Q: The target is the small subunit of a methanogen homoaconitase: MALRIEGKVWRFPDNIDTDLIIPGKYLRTTDLSVFAAHAMEGIDPDFAKKVGKGDIIVSGRNFGCGSSREQAPLALKHAGVGCVVAESFARIFFRNAINVGLPIMEASVGCRTGDHAIVDIEAGTVACNGRVYHGTKLPDFLVEILADGGLVAHRRKESR

The starting design is a 67-residue minibinder: PSPEEIFQAGKQEAYEFLRPLLKQLRKSKNKILRNYVRDQIDDAIEKYGLSGKLKEVIEEIRAVLAQ

How does it sit on the target?

A: The binder's first helix lays Phe17 against target Leu151 and Arg155, and Leu21 and Gln24 against target Phe141. Its second helix runs from target Pro139 to Arg91 and Arg95, setting Tyr36 among largely nonpolar side chains. All structures and binding changes here are computed from predicted interfaces, not measured.

Q: Binder Asp39 forms a salt bridge with target Arg91 and rests on Arg95. If Asp39 to Val were made, would you call the result a stronger or weaker binder?

A: Stronger, by prediction, and this becomes the baseline. Val39 lies against target Arg91, Ile92 and Arg95. Binder Tyr36 adds packing with target Asn99, while binder Asn35 eases off Arg91. Covering Ile92 and the arginines' hydrocarbon stems is probably worth more than the salt bridge.

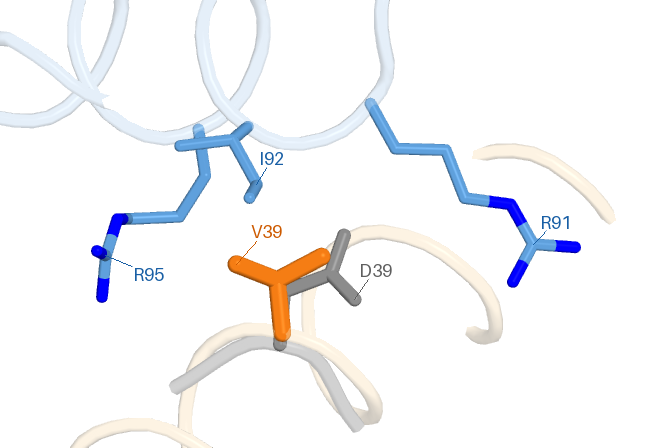
Asp39 to Val, with the old side chain gray, the new one orange, and target Arg91, Ile92 and Arg95 blue. The close-ups each come from a single predicted structure, whose polar contacts are dashed; the text goes by what most predictions agree on, which may be fewer bonds.

Q: Binder Glu13 pairs with target Arg155, which Glu16 grazes. Tyr36 touches target Arg95, Ile98 and Leu142 and hydrogen bonds to Asn99. Do Glu13 to Asp, Glu16 to Leu and Tyr36 to Arg together improve recognition?

A: No, predicted recognition worsens greatly, and no reliable pose emerges. A positive charge at position 36, beside target Arg95 and nonpolar residues, is a plausible cause, though the mutations are not separated.

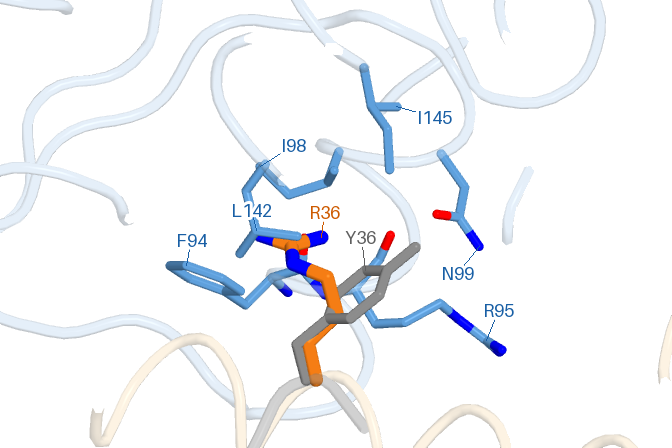
Tyr36 to Arg, laid onto the earlier design's pose, with target Arg95, Ile98, Asn99 and Leu142.

Q: Binder Asn30 touches target Pro139, Tyr36 sits by Ile98 and Asn99, and Val39 covers Ile92. Could you help me understand the effect of Asn30 to Leu, Tyr36 to Ile and Val39 to Gly on recognition?

A: Recognition is predicted to suffer badly, and the binder cannot be placed with confidence. Isoleucine lacks tyrosine's reach and hydroxyl, while glycine removes packing and tends to loosen helices. Any of the three mutations may contribute.

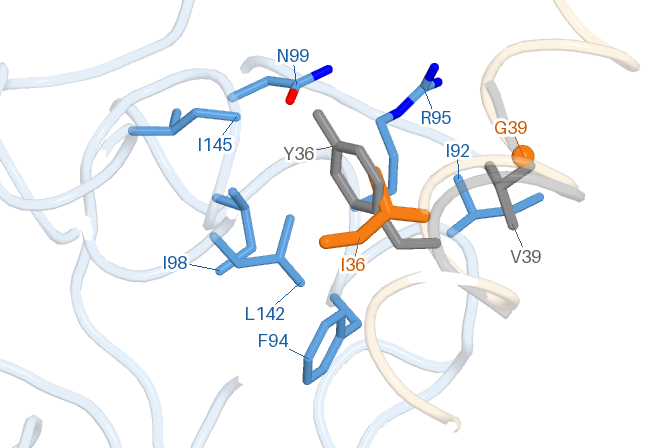
Tyr36 to Ile and Val39 to Gly, laid onto the earlier design's pose, with target Ile92, Arg95, Ile98 and Asn99.

Q: Binder Phe17 meets target Phe141, Ile145, Leu151 and Arg155; Leu33 meets Pro139; and Val39 meets Arg91, Ile92 and Arg95. Briefly: Phe17 to Leu, Leu33 to Arg, Val39 to Met, and binding?

A: They severely impair predicted binding, leaving no trustworthy pose. Three nonpolar contacts change in size or charge at once, which may disrupt both helices' fit.

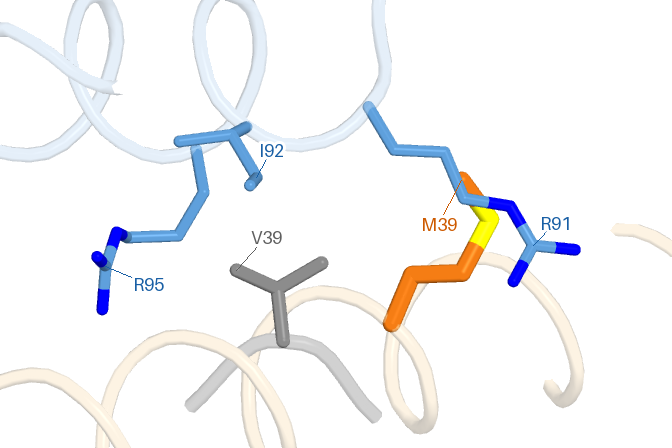
Val39 to Met, laid onto the earlier design's pose, with target Arg91, Ile92 and Arg95.

Q: Binder Gln24 leans on target Phe141. Would Gln24 to Arg make a stronger or weaker binder?

A: Weaker, as modelled. Arg24 keeps that contact and adds a salt bridge to target Glu144, so the contacts do not explain the loss. An extra charge pair is no guarantee of a better design.

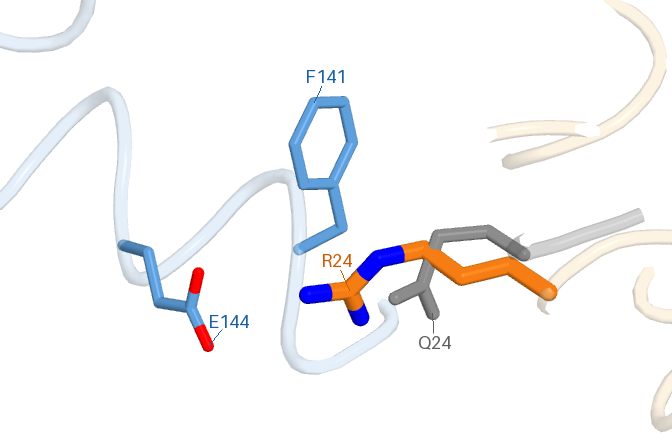
Gln24 to Arg, with target Phe141 and Glu144.

Q: Binder Asn35 grazes target Arg91, Val39 covers the patch around Ile92, and Asp43 both rests on and pairs with Arg95. Do Asn35 to Ile, Val39 to Met and Asp43 to Glu confer improved recognition?

A: No, computed recognition worsens sharply. Ile35 touches target Arg91, Met39 retains valine's partners, and Glu43 keeps the salt bridge but not the packing. Binder Tyr36 also loses its packing against target Asn99. The larger side chains may crowd this helix face, but none can be singled out.

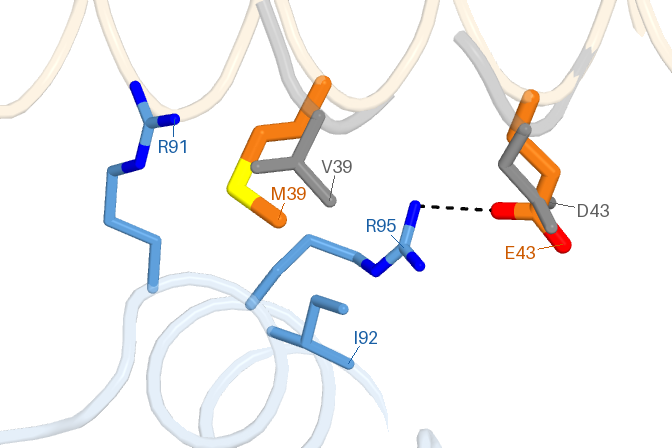
Val39 to Met and Asp43 to Glu, with target Arg91, Ile92 and Arg95.

Q: Returning to binder Gln24, against target Phe141, how does Gln24 to Ala affect recognition?

A: Predicted recognition looks essentially the same, so the baseline stays. Ala24 still reaches target Phe141, and binder Pro20 joins it there. The glutamine's amide seems dispensable.

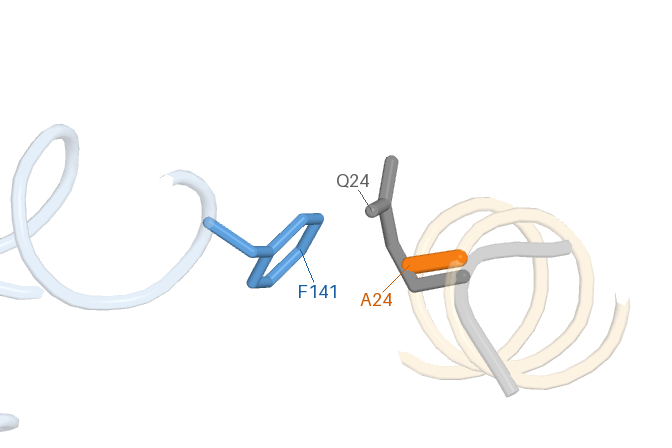
Gln24 to Ala, with target Phe141.

Q: Binder Ile32 nestles against target Phe94, Thr136 and Pro139. Briefly: Ile32 to Tyr and binding?

A: It greatly impairs modelled binding. Tyr32 stays on target Phe94 and hydrogen bonds to Glu106 and Thr136, but both it and binder Leu33 lose target Pro139. The bulky ring probably displaces nonpolar packing that the new bonds cannot replace.

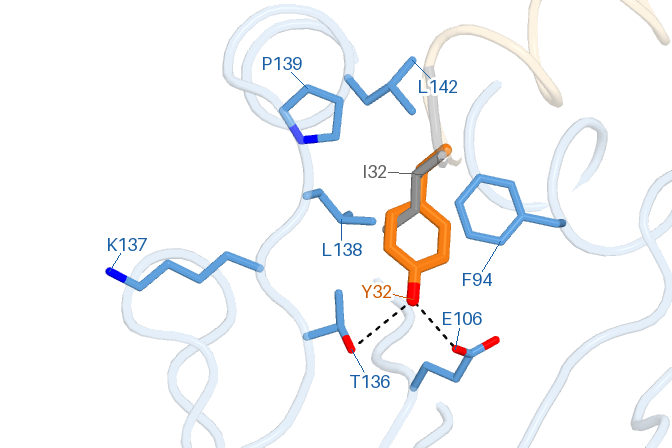
Ile32 to Tyr, with target Phe94, Glu106, Thr136 and Pro139.

Q: Binder Glu16 skims target Arg155, Gln24 touches Phe141, and Gln40 hydrogen bonds to Arg95 and Asn99. With Glu16 to Leu, Gln24 to Ala and Gln40 to Glu, is the binder stronger or weaker?

A: Stronger in the prediction, and all three enter the baseline. Glu40 forms a salt bridge with target Arg95 and keeps the bond to Asn99, although binder Lys47 now lies near that like-charged arginine. Leu16 has no steady contact, and Ala24 and Pro20 touch target Phe141. Since Ala24 alone is neutral, the new charge pair is the likeliest reason, but it is not tested separately.

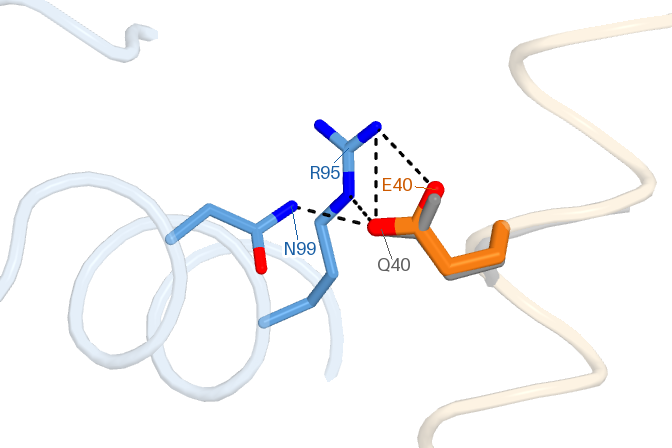
Gln40 to Glu, with target Arg95 and Asn99.

Q: Binder Leu21 also lies on target Phe141. Does Leu21 to Asp improve recognition?

A: No, recognition is expected to be far worse. Asp21 still meets target Phe141, as binder Leu33 now does. A carboxylate there probably sheds water without gaining a polar partner, making it a poor substitute for leucine.

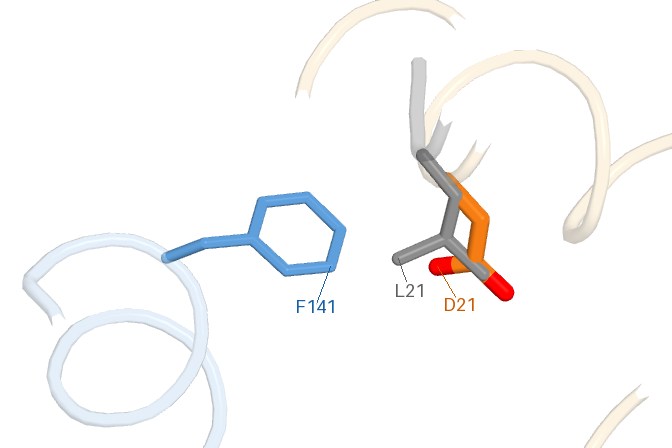
Leu21 to Asp, with target Phe141.

Q: Binder Val37 has no lasting contact with the target. I wonder what Val37 to Ala does to recognition.

A: Predicted recognition improves, and Ala37 joins the baseline. It has no lasting contact either, but binder Leu33 gains target Phe141 and Leu142, while binder Pro20 slips from Phe141. Alanine favors helices and takes less room, so it may let its neighbors settle more closely.

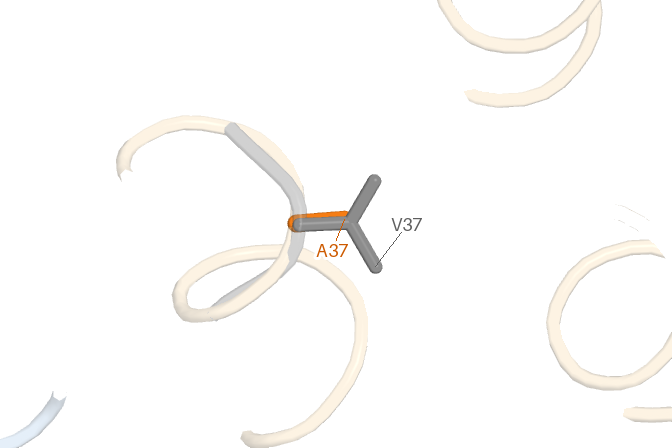
Val37 to Ala, with no target residue near enough to draw.

Q: Binder Leu33 now touches target Pro139, Phe141 and Leu142. Briefly: Leu33 to Phe and binding?

A: It impairs computed binding. Phe33 keeps those partners and binder Asn35 gains target Arg91, but binder Ile32 loses target Pro139 and binder Phe17 loses target Arg155. The larger ring seems to nudge other residues out of place.

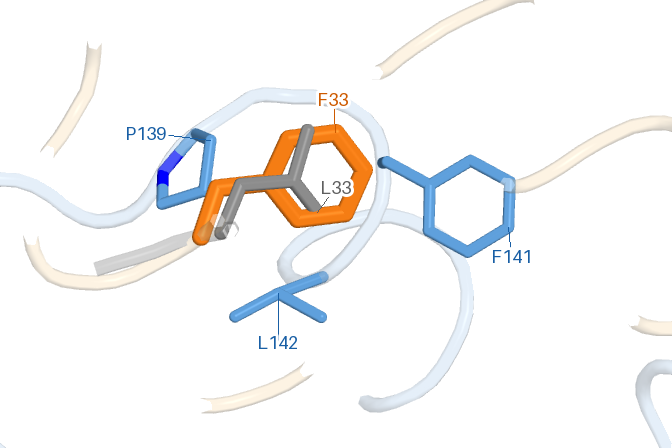
Leu33 to Phe, with target Pro139, Phe141 and Leu142.

Q: Binder Val39 sits on target Arg91, Ile92 and Arg95. Would Val39 to Leu give a stronger or weaker binder?

A: Neither; predicted binding is comparable, and valine stays. Leu39 covers the same residues. Binder Phe17 gains target His154, while target Arg95 loses its packing with binder Glu40 and its closeness to Lys47. Either branched nonpolar side chain apparently suits this patch.

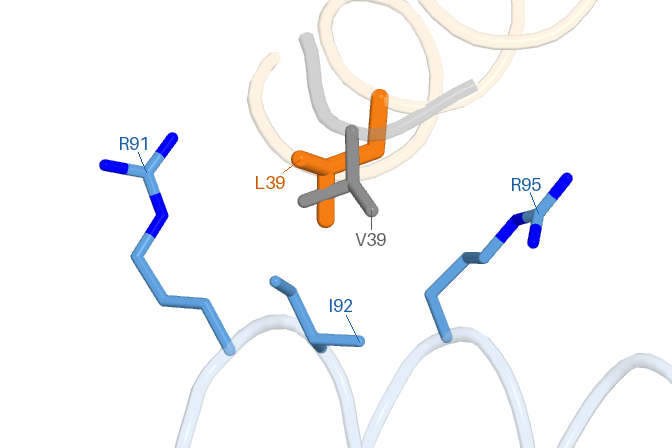
Val39 to Leu, with target Arg91, Ile92 and Arg95.

Q: Binder Lys11 makes no consistent target contact. Does Lys11 to Arg confer improved recognition?

A: No; modelled recognition is unaffected. Arg11 also finds no partner, and keeping the same charge off the interface presumably changes little.

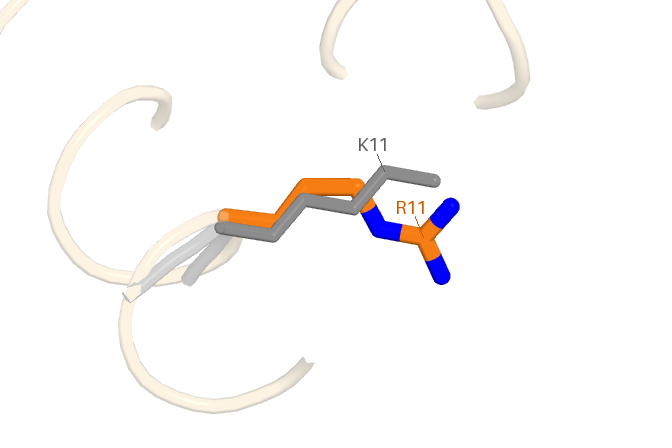
Lys11 to Arg, with no target residue near enough to draw.

Q: Binder Tyr36 contacts target Arg95, Ile98 and Leu142 and hydrogen bonds to Asn99. Could you explain the effect of Tyr36 to Trp on recognition?

A: Recognition suffers heavily in the prediction. Trp36 still bonds to target Asn99 and also reaches Phe141 and Ile145, but binder Phe17 loses Ile145 and binder Glu40 loses packing with target Arg95. The bigger ring may win its contacts at their expense.

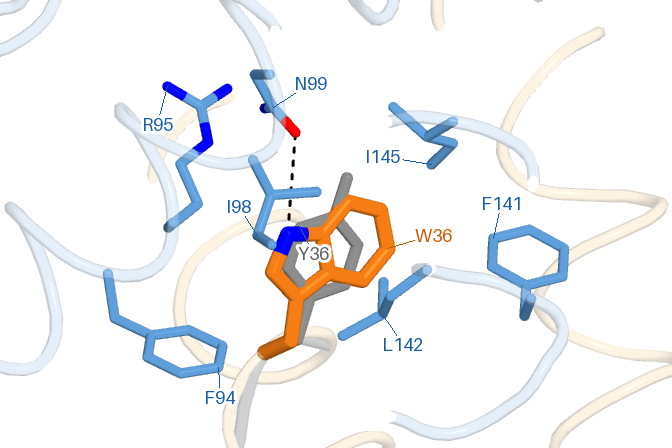
Tyr36 to Trp, with target Arg95, Ile98, Asn99, Phe141, Leu142 and Ile145.

Q: Binder Pro20 brushes target Phe141, Asn30 rests on Pro139, and Asn35 just reaches Arg91. Briefly: Pro20 to Ala, Asn30 to Asp, Asn35 to Asp, and binding?

A: No real effect is predicted, so the baseline holds. Ala20 meets target Phe141, Asp30 keeps Pro139, and Asp35 forms a salt bridge with Arg91. Binder Phe17 and Glu40 lose packing with target Arg155 and Arg95 respectively, so gains and losses may cancel.

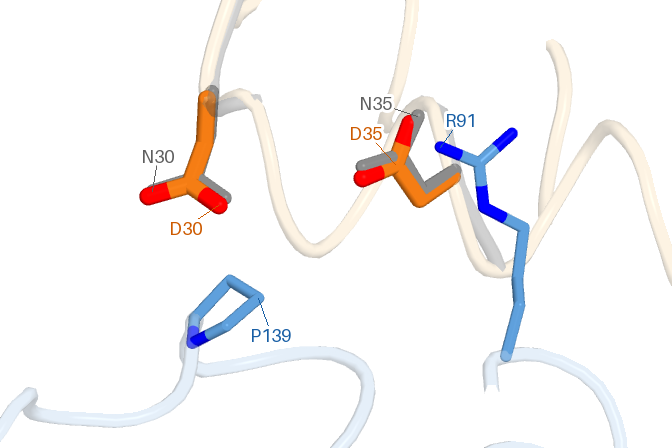
Asn30 to Asp and Asn35 to Asp, with target Arg91 and Pro139.

Q: Binder Tyr36 spans target Arg95, Ile98, Asn99 and Leu142. After Tyr36 to Met, would you call the binder stronger or weaker?

A: Much weaker, by prediction, with no dependable pose. Methionine is nonpolar but has neither ring nor hydroxyl, suggesting that this site needs tyrosine's shape and hydrogen bonding too.

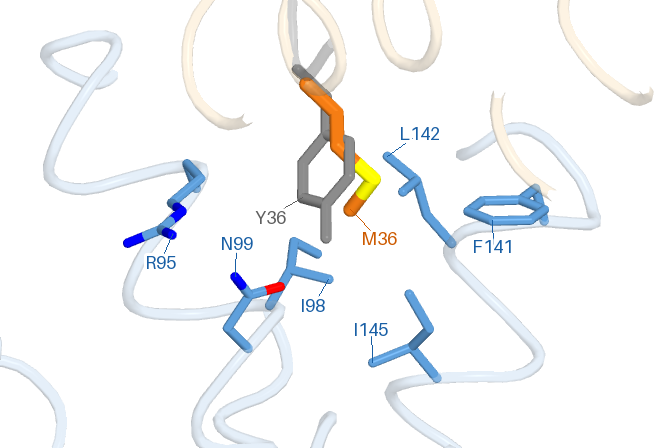
Tyr36 to Met, laid onto the earlier design's pose, with target Arg95, Ile98, Asn99 and Leu142.

Q: In this baseline, binder Glu13 only grazes target Arg155. Does Glu13 to Gln improve recognition?

A: No; computed recognition is about the same. Gln13 makes the same glancing contact, so the charge seems to matter little here.

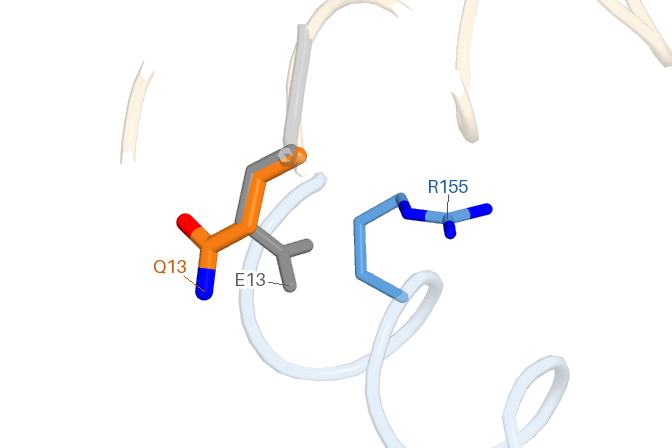
Glu13 to Gln, with target Arg155.

Q: Which design comes out best overall?

A: The one combining Glu16 to Leu, Gln24 to Ala, Val37 to Ala, Asp39 to Val and Gln40 to Glu: PSPEEIFQAGKQEAYLFLRPLLKALRKSKNKILRNYARVEIDDAIEKYGLSGKLKEVIEEIRAVLAQ

It is predicted to bind far better than the start, with a confidently modelled interface.

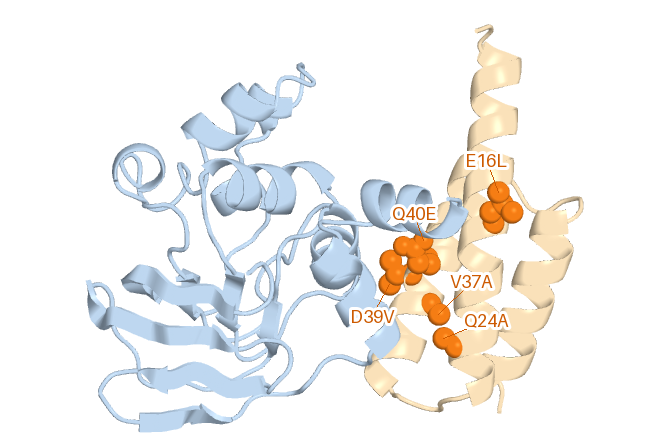
The whole final complex, with the target pale blue, the binder pale orange, and side chains that differ from the start as orange spheres.

Q: What does this target want from a binder?

A: The predictions favor tyrosine at binder position 36, lying against target Ile98 and Leu142 and bonding to Asn99. Every design replacing it fares far worse, including the single changes to tryptophan and methionine. Around target Arg95, they favor valine or leucine at binder position 39, with Glu40 and Asp43 supplying salt bridges.

They also favor nonpolar cover for target Phe94, Pro139, Phe141 and Ile145, provided by binder Phe17, Leu21, Ile32 and Leu33. Alanine suffices at binder position 24 and beats valine at 37, while positions 11 and 13 tolerate conservative changes.

They argue against aspartate at binder position 21 or arginine at 24, both facing target Phe141, and against bulkier rings at 32, 33 or 36, where added contacts come with lost packing elsewhere.